# Redesigning a minibinder against a ferritin-like diiron domain-containing protein

The target is a ferritin-like diiron domain-containing protein from an unclassified member of the Elusimicrobiota; the sequence shown may be one domain of it.

Target sequence: MELNKLLEGLINEEFLDVSIYNAEAGLFAEKLIGGARIAEIFSVFAREEAEHALALMKITGKKGGVKTEKISVGSSLRQCLEMHVKRESLSVDTYNELLERLAAPEHKMIIKGIIAQETEHLRAAKEYLAKIRAANEK

The binder is a 93-residue minibinder.

Starting sequence: GNFDFVKLVYVLLQVIKYLKKVKDEEVKKRGEEVFKEFKELAKKFGIKFEAKDNMATLDVPENLSEEQIEELEKILEKLEKIREELEKAVENQ

All the structures and binding effects described here were computed, and none was measured in an experiment.

## K17E

The first mutant carried K17E, in helix 1 of the binder, and was predicted to bind better than the starting sequence. Lys17 had made no lasting contact with the target. Glu17 was modelled forming a hydrogen bond to the target's Ser75, so an idle side chain became a working one. The likely reason is that a carboxylate pairs well with a serine hydroxyl. K17E was carried into the parent sequence.

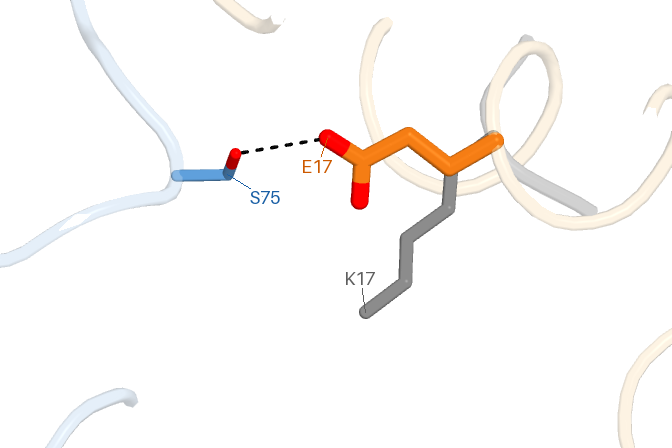
Close-up of K17E, with the old side chain in gray, the new one in orange and the target's Ser75 in blue. Only one of the repeated predictions is pictured each time, with dashes for its possible hydrogen bonds; a bond that most other predictions lack is treated as absent in the text.

## L58Q

L58Q changed a residue in strand 2 of the binder and was predicted to be strongly deleterious. In the parent sequence, Leu58 paired backbone to backbone with the target's Ile71. With Gln58, the model no longer settled on a definite placement of the binder, so there were no new contacts to compare. Since the lost hydrogen bond came from the backbone, it does not by itself explain why the side chain mattered. Perhaps this strand position needs a hydrophobic residue, which Gln is not. The parent sequence stayed as it was.

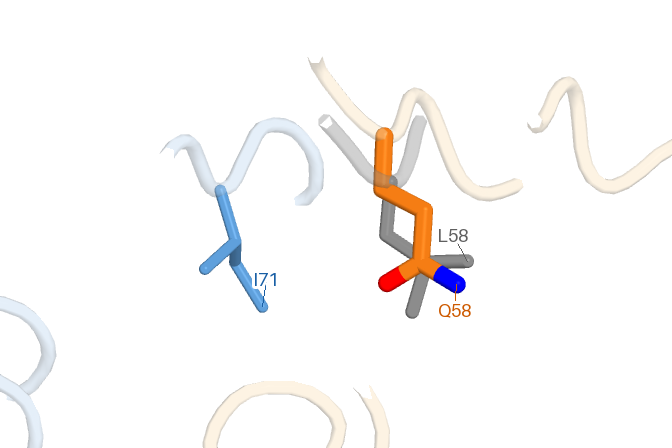
Close-up of L58Q, with the mutant laid onto the earlier design's pose and the target's Ile71 drawn.

## N54G

The next mutation, N54G, lies in the loop just before strand 2. This mutant was predicted to bind better than the parent sequence. Asn54 had used its backbone for two hydrogen bonds to the target's Ser75, one of them to Ser75's own backbone, and Gly54 kept both. The contacts therefore do not account for the gain. One possibility is that the loop is better served by a residue with no side chain to accommodate. N54G joined K17E in the parent sequence.

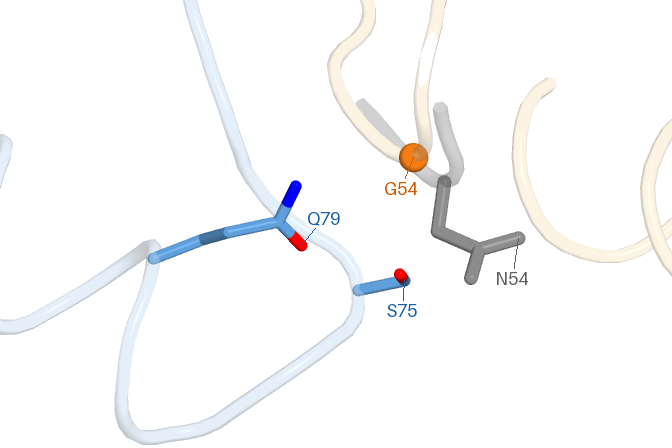
Close-up of N54G, with the target's Ser75 and Gln79 drawn.

## A56K

A56K, in strand 2, was predicted to destabilize the complex severely. Ala56 paired backbone to backbone with the target's Val73. Once Lys was in its place, the prediction gave no reliable position for the binder against the target. A long, charged side chain was probably too much for a spot that had held a small, uncharged one. Ala56 was kept.

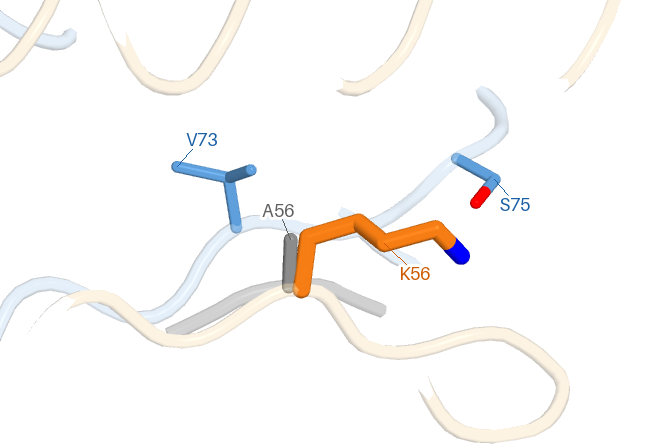
Close-up of A56K, with the target's Val73 and Ser75 drawn.

## L13D

At position 13, in helix 1, the mutation L13D was predicted to make binding far worse. Leu13 had rested against the target's Gly74 and Ser75. The Asp13 mutant had no dependable docked arrangement. The simplest inference is that a charged side chain could not replace the hydrophobic contact Leu had provided. The parent sequence was unchanged.

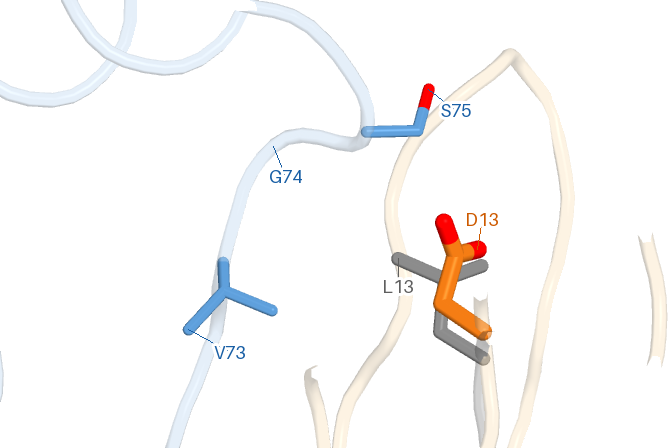
Close-up of L13D, with the target's Val73, Gly74 and Ser75 drawn.

## V6S

V6S sits near the start of helix 1, and it too was predicted to be highly deleterious. Val6 had been packed against the target's Ser19, Ile20 and Ile71, a largely hydrophobic patch. With Ser6 the modelled complex lost its definition. Ser is smaller and more polar than Val, so it probably offered too little to the two isoleucines. Val6 remained.

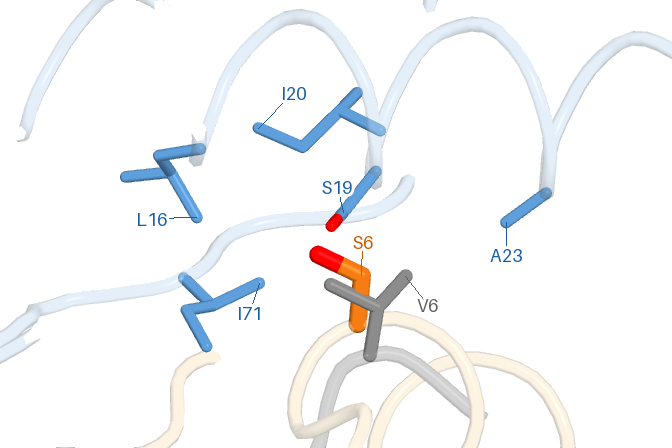
Close-up of V6S, with the target's Leu16, Ser19, Ile20, Ala23 and Ile71 drawn.

## Y10S/L58E/E87D

This mutant combined Y10S in helix 1, L58E in strand 2 and E87D in helix 3. It was predicted to bind far worse than the parent sequence. Tyr10 had packed against the target's Ala23, Leu27 and Val73, Leu58 had paired with the backbone of Ile71, and Glu87 had formed a salt bridge with the target's Lys31. None of these could be traced in the mutant, whose pose was not trustworthy. Losing a large aromatic side chain and putting a charge in the strand are both plausible causes, but the trial cannot divide the blame. None of the three mutations was kept.

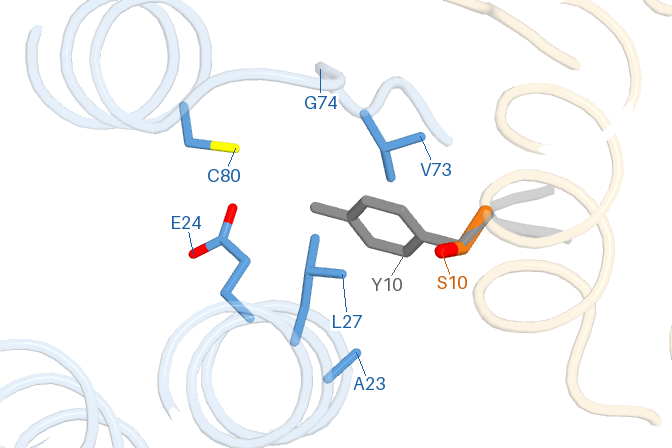
Close-up of Y10S, with the mutant laid onto the earlier design's pose and the target's Ala23, Glu24, Leu27, Val73, Gly74 and Cys80 drawn.

## V9S/D53F/E62A

Here V9S in helix 1 was joined by two loop mutations, D53F and E62A. Together they were predicted to be strongly deleterious, although this time the complex could still be modelled. Ser9 still touched the target's Val73, as Val9 had. Phe53 kept the backbone hydrogen bond to the target's Gln79. Position 62 made only slight contact either way, with Lys67 before and Thr68 after. Elsewhere, Phe5 gained packing on Ile71 and Val60 gained a backbone pairing with Glu69. These contacts do not explain so large a drop. A polar Ser facing Val73 is one suspect, but the mutations were not separated. The parent sequence stood.

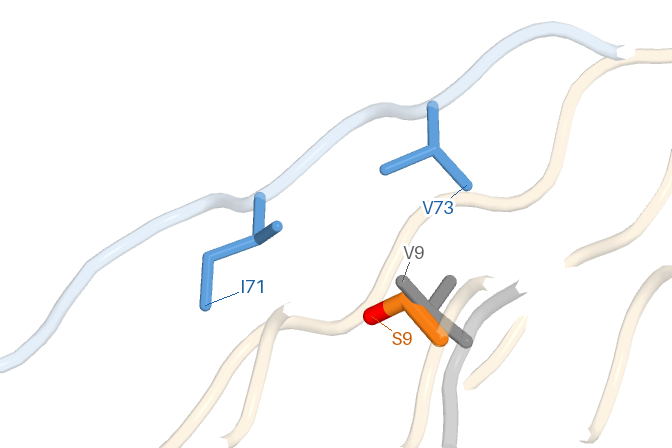
Close-up of V9S, with the target's Ile71 and Val73 drawn.

## V9A

V9A, tested alone, was predicted to be neutral. Ala9 kept the packing on the target's Val73, while the hydrogen bond from the binder's Thr57 to Ser72 disappeared. Ala is smaller than Val but still nonpolar, which may be why the change was tolerated. Shortening the side chain at position 9 was therefore not harmful in itself. With no gain to bank, Val9 stayed in the parent sequence.

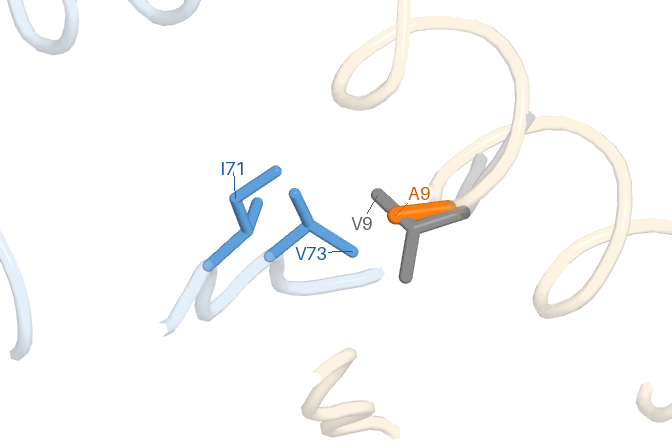
Close-up of V9A, with the target's Ile71 and Val73 drawn.

## V6I

V6I returned to position 6 with a larger hydrophobic residue, and the mutant was predicted to bind worse, though not drastically so. Ile6 still packed against the target's Ser19 and Ile71, but it exchanged Ile20 for Leu16. The binder's Val60 gained a backbone pairing with Glu69, and its Glu62 came close to that same residue, which has the same charge. The extra bulk may have suited this site less well than Val did. Val6 was retained.

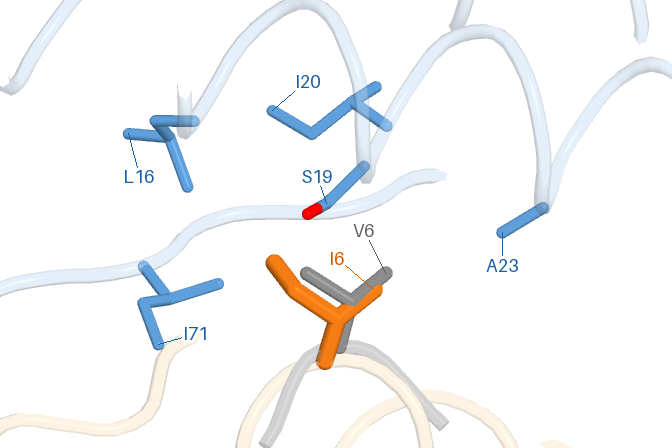
Close-up of V6I, with the target's Leu16, Ser19, Ile20, Ala23 and Ile71 drawn.

## D53E

The loop mutation D53E was predicted to make no real difference. Asp53 bonded to the target's Gln79 through its backbone, and Glu53 did the same. The two side chains carry the same charge and differ by little in length, so a neutral result is easy to accept. The parent sequence kept Asp53.

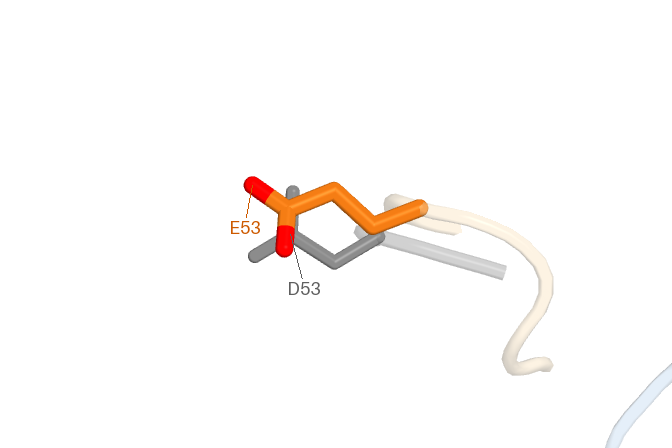
Close-up of D53E, in which no target residue is close enough to be drawn.

## Q14L

Q14L, in helix 1, was predicted to be beneficial. Gln14 had only grazed the target's Leu27, and Leu14 showed no lasting contact of its own in this model. What did change was nearby: the side chain of Tyr10 gained a hydrogen bond to the backbone of the target's Gly74. The link between the two positions is uncertain, but a hydrophobic residue may simply suit the neighborhood of Leu27 better than a polar one. Q14L entered the parent sequence beside K17E and N54G.

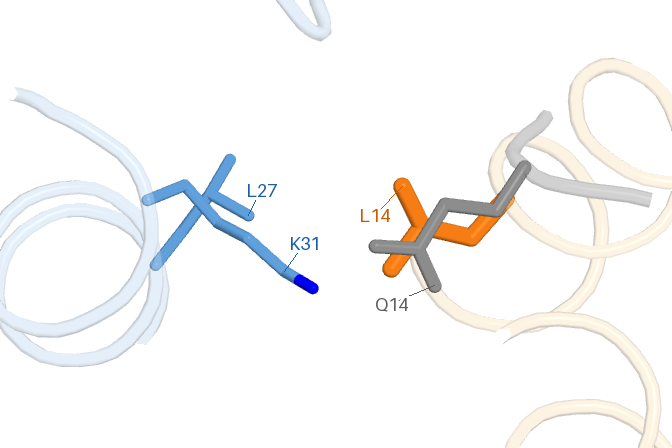
Close-up of Q14L, with the target's Leu27 and Lys31 drawn.

## Y10H

Y10H, which swapped one ring for another in helix 1, was predicted to bind far worse. Tyr10 had packed against the target's Ala23, Glu24 and Val73 and bonded to the backbone of Gly74. His10 held on to Ala23 and Val73 but lost both Glu24 and the hydrogen bond. His is smaller and more polar than Tyr, and probably could not fill the same role. Tyr10 was kept.

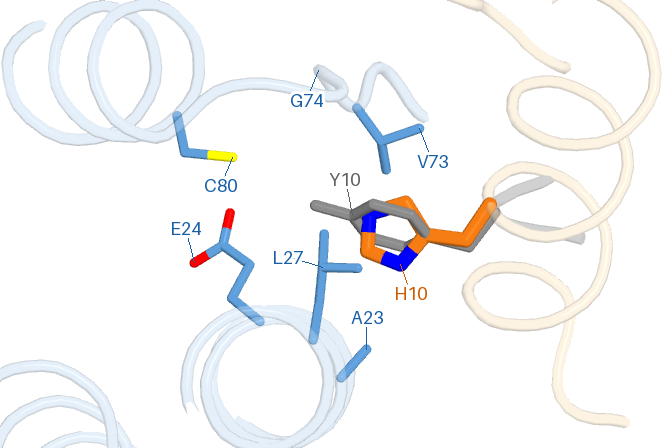
Close-up of Y10H, with the target's Ala23, Glu24, Leu27, Val73, Gly74 and Cys80 drawn.

## E17K/K21E/E87K

This mutant restored the original Lys at position 17 and added K21E in helix 1 and E87K in helix 3. It was predicted to bind worse than the parent sequence. Glu17's hydrogen bond to the target's Ser75 was lost, and Lys17 sat loosely near Lys31 instead. Position 21 made no lasting contact before or after. Glu87's salt bridge with Lys31 gave way to a light contact between Lys87 and Glu30. Tyr10 and Leu14 both gained packing on Leu27, but Tyr10 lost its bond to the backbone of Gly74. Placing Lys17 near a target lysine, like charge beside like, may have contributed. The three effects could not be separated here, and the parent sequence was left alone.

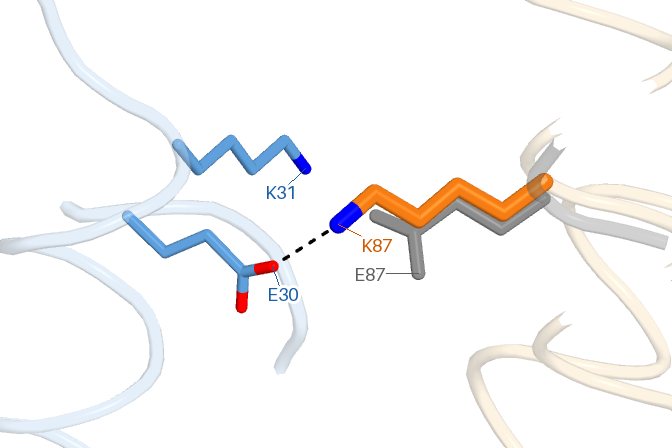
Close-up of E87K, with the target's Glu30 and Lys31 drawn.

## E87K

On its own, E87K was predicted to stabilize the complex. Glu87 had formed a salt bridge with the target's Lys31; Lys87 formed one with the neighboring Glu30 instead. Tyr10 also gained packing on Leu27 and Gly74. The new charge pairing is sensible, but one salt bridge replaced another, so the extra Tyr10 contacts may matter as much. The result also suggests that the previous mutant's deficit came from E17K, K21E or the combination, not from E87K by itself. E87K was added to the parent sequence.

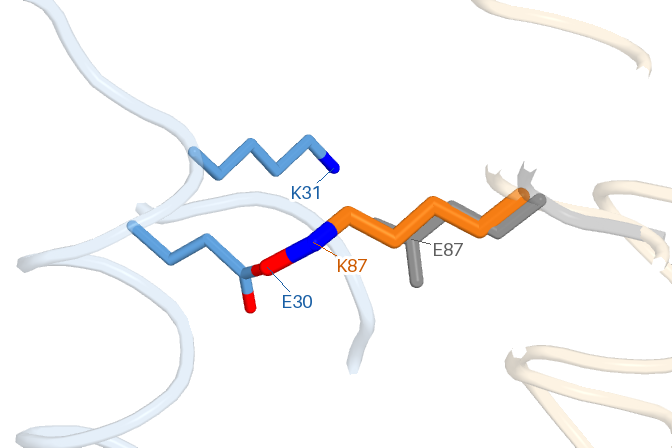
Close-up of E87K, with the target's Glu30 and Lys31 drawn.

## L13I/D59Y/V60I

Three mutations came together: L13I in helix 1, D59Y in strand 2 and V60I in the loop after it. The mutant was predicted to bind better than the parent sequence. Leu13 had packed on the target's Val73, Gly74 and Ser75; Ile13 packed on Leu27 and Val73. Asp59 had only brushed Glu69 and Lys70, whereas Tyr59 lay against Lys70. Ile60 kept Val60's backbone pairing with Glu69 and added packing on Ile71. Around them, Val6 moved from Ile20 and Ile71 to Asn22 and Ala23, Tyr10 gained Gly26, and Val9 lost Val73. Added hydrophobic and aromatic surface is a reasonable explanation, but no single mutation can claim the gain. All three were carried forward.

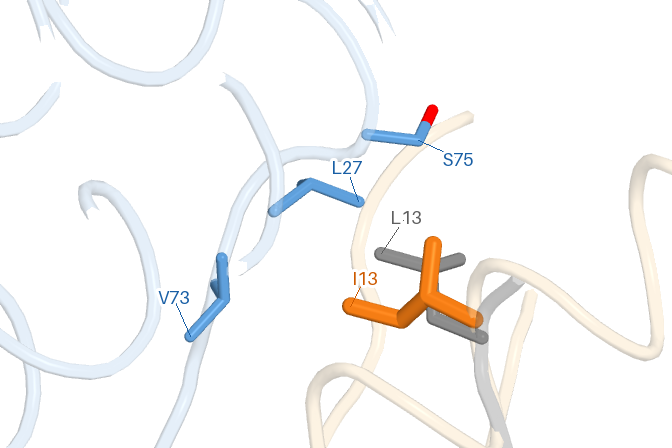
Close-up of L13I, with the old binder laid onto the new pose and the target's Leu27, Val73 and Ser75 drawn.

## L14I

L14I was predicted to be deleterious, by a plain margin. Leu14 had by now packed on the target's Leu27 and Glu30; Ile14 kept only Leu27. A backbone hydrogen bond from the binder's Glu62 to Lys67 also vanished. The two side chains are equally greasy, so their difference in shape is the likelier cause. Leu14 stayed.

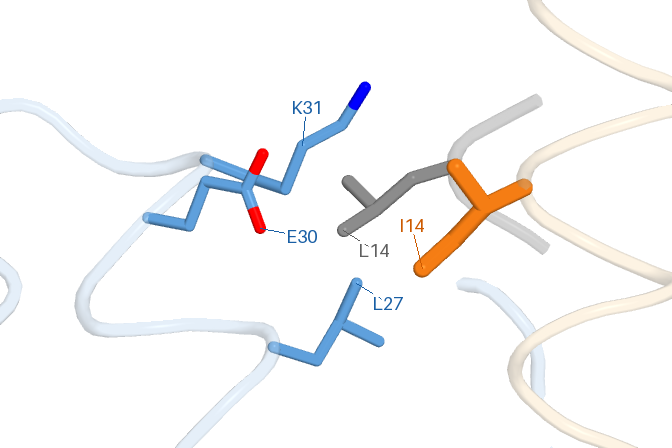
Close-up of L14I, with the target's Leu27, Glu30 and Lys31 drawn.

## The final design

The best design was therefore the parent sequence of that last trial, carrying K17E, N54G, Q14L, E87K, L13I, D59Y and V60I. It was predicted to bind far better than the starting sequence.

Final sequence: GNFDFVKLVYVLILVIEYLKKVKDEEVKKRGEEVFKEFKELAKKFGIKFEAKDGMATLYIPENLSEEQIEELEKILEKLEKIREELKKAVENQ

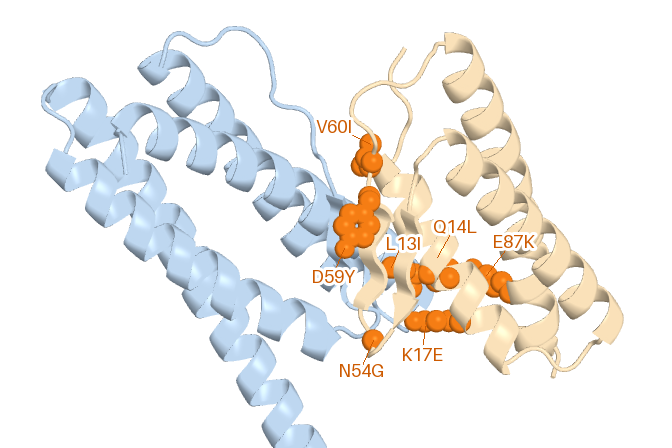
The whole final complex, with the target in pale blue, the binder in pale orange and the side chains that differ from the start as orange spheres.

## What this target wants from a binder

The predictions favor a hydrophobic face on helix 1, set against the target's Ala23, Leu27 and Val73. Position 10 needs Tyr: His was far worse, and Ser failed in a combination. Position 6 favors Val over both the polar Ser and the bulkier Ile. Position 14 prefers Leu to Gln or Ile. Position 13 should be hydrophobic and not Asp; Ile was accepted there, though only alongside other mutations. Position 9 tolerates Ala, while Ser remains under suspicion.

Strand 2 pairs with the target's strand through its backbone, at Ala56 with Val73 and at Leu58 with Ile71. Its side chains still matter: Lys at 56 and Gln at 58 were both severely unfavorable. In the loop before it, Gly is favored at 54, and 53 accepts Asp or Glu. Tyr59 and Ile60 are promising, but they were tested only together with L13I.

Charge should be matched to the target's neighboring Glu30 and Lys31. Glu17 forms a salt bridge with Lys31 in the final model, and the binder's Arg83 forms one with Glu30. Lys87 was favored when tested alone, although its own salt bridge is not among the final contacts. The patterns to avoid are polar or charged residues at the hydrophobic helix and strand positions, and probably a Lys at 17, close to the target's own lysine.